The target was 16S rRNA (guanine(966)-N(2))-methyltransferase RsmD from Flavobacteriales.

Target sequence: MRIISGKFKGRKINYTNLRNVRPTTDRTKESLFNILNQYFIFEQINALDLFSGSGNISYELASRGVTKITSVEKNIKCIKFIYNISKTLDIKLNIVNSSVLKFLNATKLKFDLIIADPPYSHSKEEIQALIDLVFRKNILNKNGILIIEHHKKSIISDHELLFDTRTYGTNSLSFFK

Starting minibinder sequence: MTTEEALEIAVERFIKKHPGSNAELVALAIQDIEEVLEENPNFISDDDPDGADALEELADLFLEDYKAEYRRRKAAQ

Every structure and binding outcome described here was predicted by computation, not measured.

The first candidate carried Glu35Trp, and its predicted binding was weaker than that of the starting design, the initial reference. Glu35, in the binder's second helix, had formed a salt bridge with the target's Lys87. Tryptophan gave up that charge pair and only grazed the target's Tyr83, so its large ring apparently offered little in return.

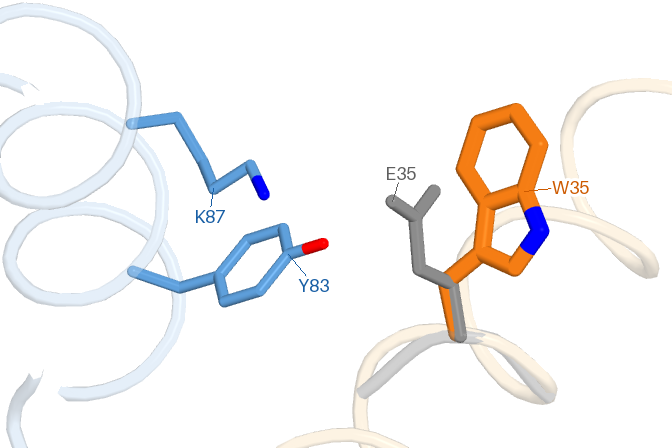
Glu35Trp beside the target's Tyr83 and Lys87, with the old side chain in gray, the new one in orange and target residues in blue. Throughout, dashed lines are the polar contacts of just the one model drawn; some don't hold up in repeat predictions, and the text doesn't count them.

For Glu35Asp/Glu39Asp/Asn40Met, the prediction was much weaker binding than the reference. The shorter Asp35 lost the salt bridge to the target's Lys87. Asp39, in the same helix, kept its own bridge to Lys87 and its hydrogen bond to the target's Tyr83, but lost a backbone hydrogen bond with Lys92. In the following loop, Met40 rested against the target's Tyr83 and Ile95 without the hydrogen bond Asn40 had made to the Ile95 backbone. These polar losses may have added up, but no single substitution could be blamed.

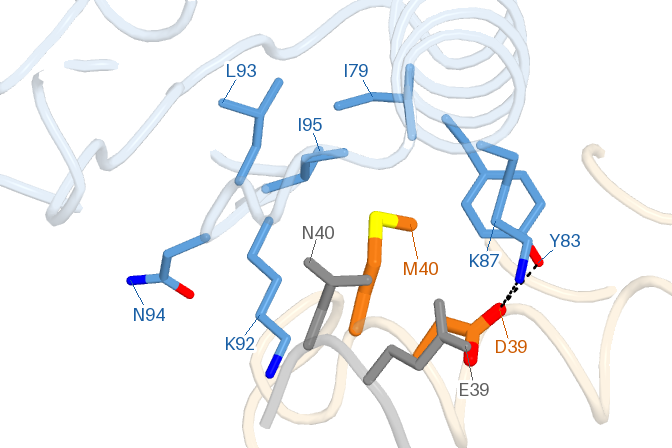
Glu39Asp and Asn40Met with the target's Ile79, Tyr83, Lys87 and Lys92 through Ile95.

Asn40Thr was examined next, and modelled binding was diminished by it. Threonine still lay against Ile95, in a strand of the target, but made no hydrogen bond to its backbone. The binder's Phe43 also traded contact with the target's Ile95 for Ile76. The loop probably sat less well along the strand in this setting.

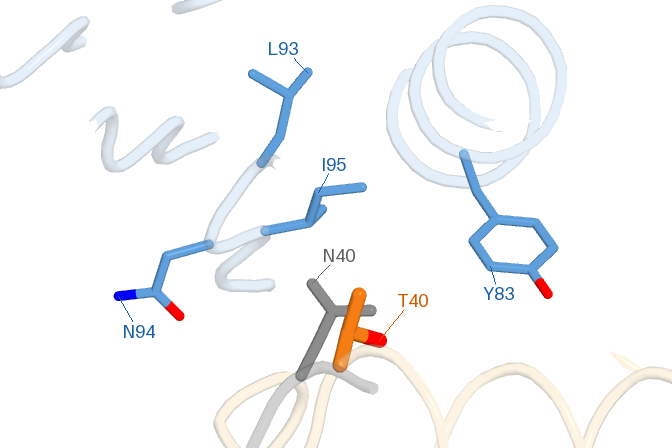
Asn40Thr with the target's Tyr83, Leu93, Asn94 and Ile95.

Glu35Arg amounted to a predicted improvement, and this candidate became the reference. Like tryptophan, arginine gave up the salt bridge to the target's Lys87 and merely brushed Tyr83. The contacts did not explain the gain, but the result suggested that this salt bridge was dispensable.

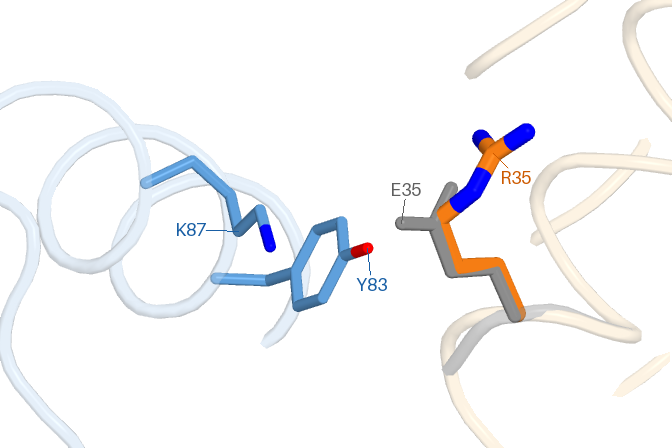
Glu35Arg beside the target's Tyr83 and Lys87.

Arg35Met/Leu58Lys was predicted to reduce binding sharply, and the binder could no longer be placed reliably on the target. Arg35 had made little contact, whereas Leu58, in the binder's third helix, had packed against the target's Ile76 and Lys80. A lysine there would bring charge into a nonpolar contact and close to another positive side chain. That was a plausible cause, though it was not tested alone.

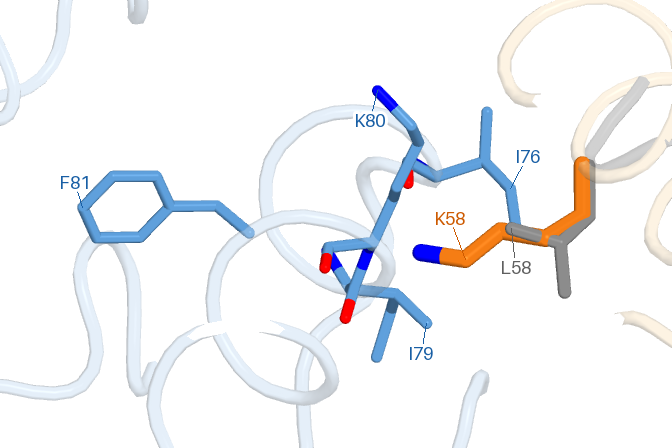
Leu58Lys laid onto the earlier design's pose, with the target's Ile76, Ile79, Lys80 and Phe81.

Computed binding after Ala6Gln/Phe43Leu was stronger, and both substitutions were carried forward. Position 6, in the binder's first helix, had no consistent target contact before or after. In the loop, Phe43 had packed against the target's Ile79, Ile95 and Asn97 and bonded backbone to backbone with Asn97. Leu43 no longer touched Ile79, but kept the rest and extended the backbone pairing to Ile95. Elsewhere in the binder, Asn40 lost its hydrogen bond to Ile95 and Phe62 lost contact with the target's Tyr83. The smaller leucine may have suited the strand edge better, although this candidate did not separate the two substitutions.

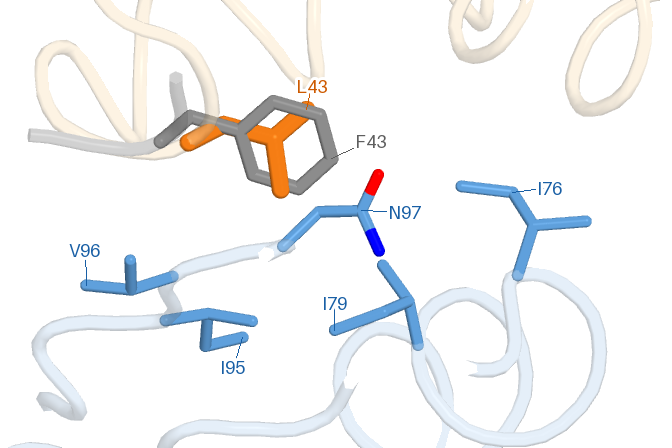
Phe43Leu with the target's Ile76, Ile79, Ile95, Val96 and Asn97.

For Glu39Asp/Ala75Gly, the binding prediction was essentially unchanged, and the reference stayed. Asp39 preserved the glutamate's hydrogen bond to the target's Tyr83 and salt bridge to Lys87, while also packing on the tyrosine. Position 75, near the binder's C-terminus, made no steady contact with either side chain. The binder's Asn40 regained its bond to the target's Ile95 and Ala54 touched Ile76, to no evident benefit. Either acid seemed able to serve at position 39.

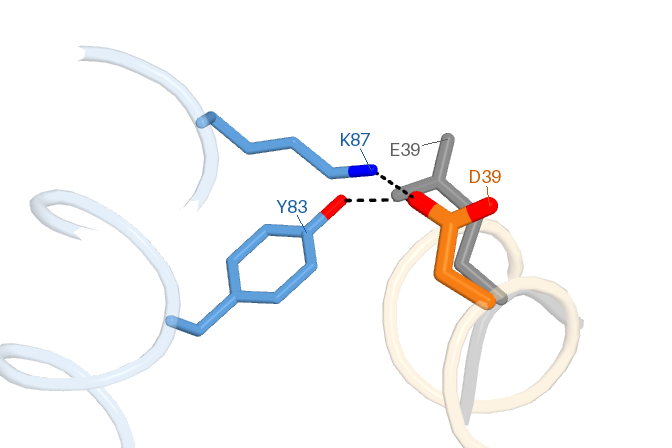
Glu39Asp with the target's Tyr83 and Lys87.

Thr3Val/Glu39Trp/Asn40Thr enhanced modelled binding and became the new reference. Position 3, in the first helix, remained out of steady contact. Trp39 exchanged the glutamate's polar contacts for packing across Tyr83, Ser86 and Lys87 of the target's helix, plus a hydrogen bond to Ser86. An indole suits such a site because it combines a broad nonpolar face with a hydrogen-bond donor.

Thr40 now bonded to the target's Ile95 backbone, which neither the reference's Asn40 nor the earlier threonine had done. The binder's Leu43 and Phe62 recovered contact with the target's Ile79 and Tyr83, respectively, and its Asp50 gained a salt bridge to Lys102. The credit belonged to the combination, and the effect of Thr40 appeared to depend on its neighbors.

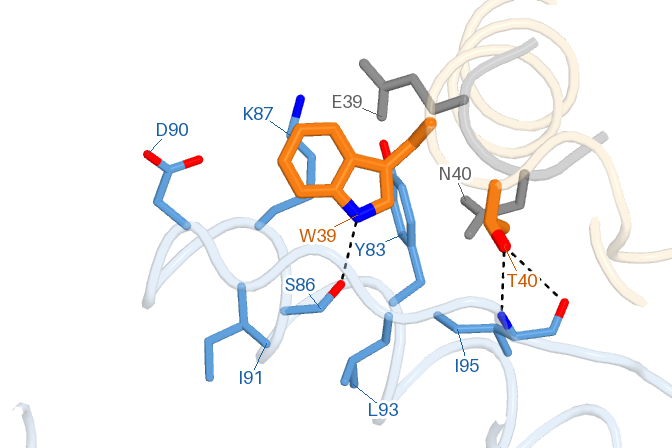
Glu39Trp and Asn40Thr with the target's Tyr83, Ser86, Lys87, Asp90, Ile91, Leu93 and Ile95.

Val36Ala came out as a neutral change in the predictions and was not kept. Alanine, in the second helix, still touched the target's Tyr83 as valine had. The binder's Thr40 gained a hydrogen bond to the target's Leu93 backbone, while Leu43 lost its packing on Ile79, Ile95 and Asn97. These shifts may have offset each other, and a small side chain seemed sufficient at position 36.

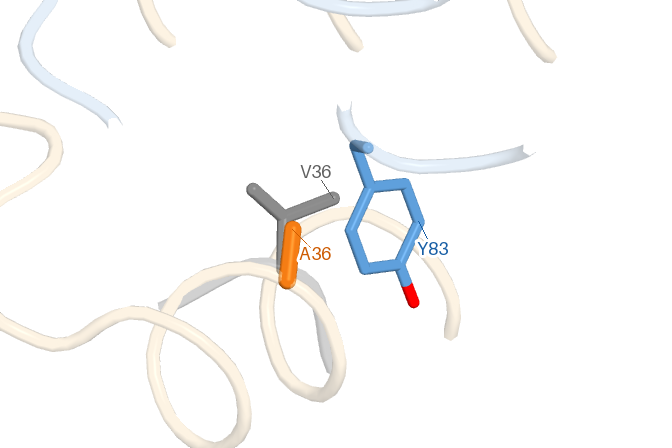
Val36Ala against the target's Tyr83.

Leu43Phe, which restored the original loop residue, was predicted to reduce binding greatly. Phenylalanine kept the backbone pairing with the target's Ile95 and Asn97 and the packing on Ile79 and Asn97, losing only the packing on Ile95. That hardly explained so large a drop, since the previous candidate had shed more packing without harm. The rigid ring may simply have fitted less well. Whatever the cause, this isolated substitution showed that the predictions preferred leucine in this background.

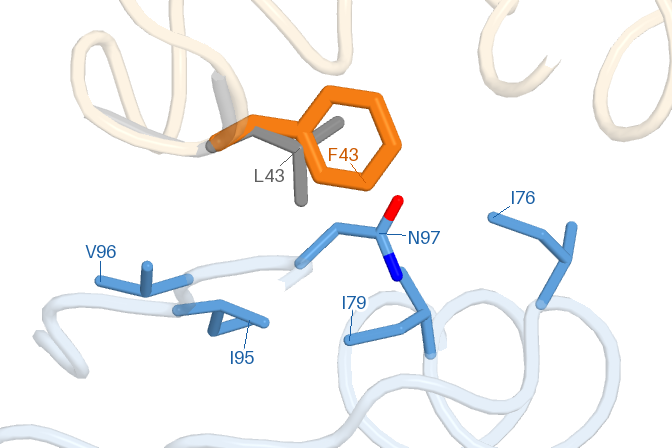
Leu43Phe with the target's Ile76, Ile79, Ile95, Val96 and Asn97.

Predicted binding after Leu58Trp/Leu61Tyr/Asp65Glu was far weaker, and no dependable binding arrangement emerged. All three positions lay along the binder's third helix. Leu58 and Leu61 had packed on the target's Ile76 and Lys80, with Leu61 also reaching Lys77, while Asp65 had formed a salt bridge with Lys80. Bulky aromatics may have crowded this helix-to-helix contact, but the longer acid could also have contributed.

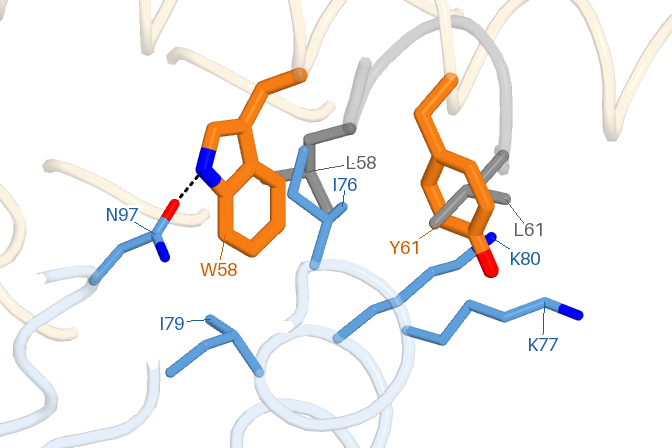
Leu58Trp and Leu61Tyr with the target's Ile76, Lys77, Ile79, Lys80 and Asn97.

For Asn42Gln/Leu58Phe, the prediction was again much weaker binding, with the binder's position left uncertain. Asn42, in the loop, had hydrogen-bonded to the target's Asn94, and a longer amide might have been poorly placed to do so. However, every candidate that replaced Leu58 had lost its defined placement. This suggested that the site by the target's Ile76 and Lys80 needed leucine's size and nonpolar character, although each of those candidates carried other substitutions.

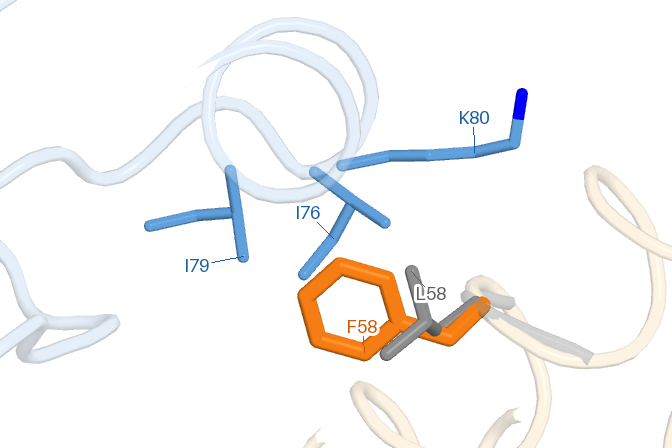
Leu58Phe laid onto the earlier design's pose, with the target's Ile76, Ile79 and Lys80.

Arg35Met/Asp50His was then examined, and computed binding was diminished. Met35 only skimmed the target's Tyr83 and Lys87, adding little to arginine's marginal contact. His50, in the third helix, lost the aspartate's salt bridge to the target's Lys102 and found no lasting replacement. The missing charge pair was a reasonable explanation, but removing Arg35 might also have mattered. The binder stayed in place with Met35, which pointed further toward Leu58Lys as the cause of the earlier loss of placement.

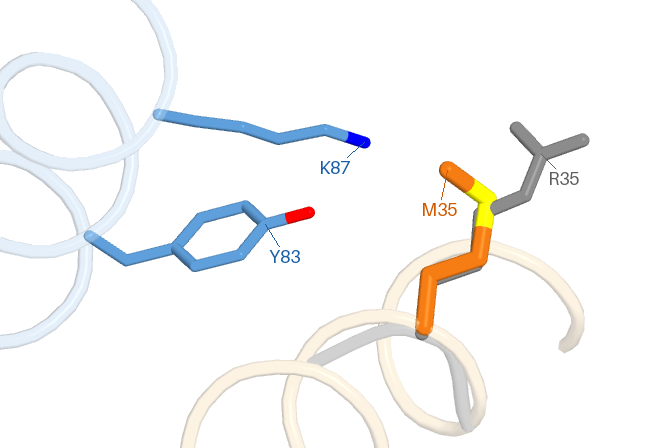
Arg35Met beside the target's Tyr83 and Lys87.

Phe62Gln was a large predicted setback, leaving no trustworthy model of the complex. Phe62, in the third helix, had packed against the target's Lys80 and Tyr83. A phenyl ring can cover both a lysine's hydrocarbon stem and a neighboring aromatic, which a polar glutamine does poorly. As the only substitution, it marked Phe62 as important, probably for this packing and perhaps also for the binder's own fold.

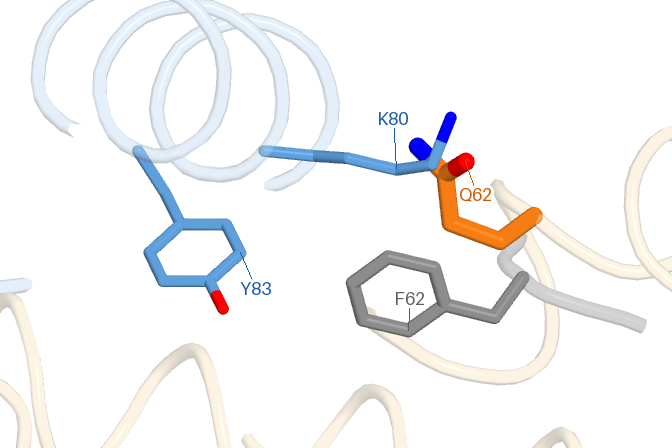
Phe62Gln laid onto the earlier design's pose, with the target's Lys80 and Tyr83.

Val36Phe/Trp39Asn was predicted to reduce binding. Phe36 reached beyond the target's Tyr83 to Ile79 and Lys80. Asn39 packed on and hydrogen-bonded to Tyr83, but lacked tryptophan's contacts with Ser86 and Lys87. In the binder's loop, Thr40 and Asn42 picked up packing on the target's Tyr83 and Asn94, respectively, yet Thr40 lost its bond to the Ile95 backbone and Leu43 lost its packing on Ile79 and Ile95. The extra bulk at position 36 may have displaced the loop, or the missing indole may have been the greater cost.

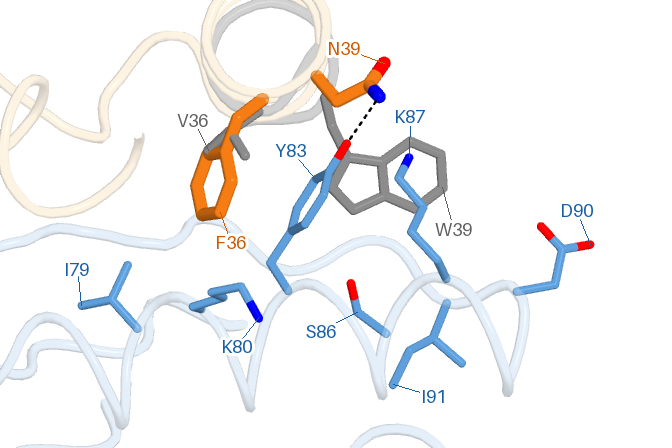
Trp39Asn and Val36Phe with the target's Ile79, Lys80, Tyr83, Ser86, Lys87, Asp90 and Ile91.

The best design was therefore the standing reference, which differed from the start by Thr3Val/Ala6Gln/Glu35Arg/Glu39Trp/Asn40Thr/Phe43Leu. Its predicted binding was far better than the starting design's, and its interface was modelled with confidence.

Final sequence: MTVEEQLEIAVERFIKKHPGSNAELVALAIQDIERVLEWTPNLISDDDPDGADALEELADLFLEDYKAEYRRRKAAQ

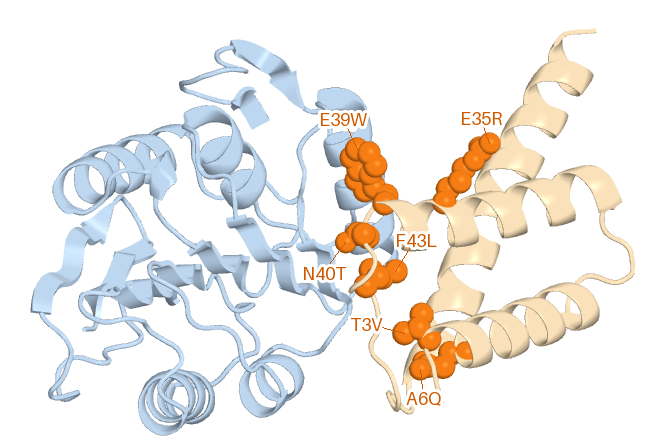
The whole final complex, with the target in pale blue, the binder in pale orange and the side chains that differ from the start as orange spheres.

Overall, the predictions favored a binder that covered the target's helix from Ile76 to Lys87 with well-fitted nonpolar side chains. Binder residues Leu58, Leu61 and Phe62 formed that core, flanked by Glu57 against the target's Ile76 and Asp65 paired with Lys80. In the second helix, the favored design had a small residue at position 36 against the target's Tyr83 and tryptophan at 39 across Tyr83, Ser86 and Lys87. Arginine was preferred at binder position 35 for reasons the contacts did not reveal.

Along the target's strand, the predictions favored leucine at binder position 43, with its backbone paired to Ile95 and Asn97. Short polar side chains at 40 and 42 supplied hydrogen bonds to the target's Ile95 backbone and Asn94, and the binder's Asp48 and Asp50 met the charge of Lys102. The clearest choices to avoid were glutamine at binder position 62, phenylalanine at 43 and, less severely, tryptophan at 35. Charged or aromatic replacements for Leu58 also looked unfavorable, although that evidence came only from combined substitutions.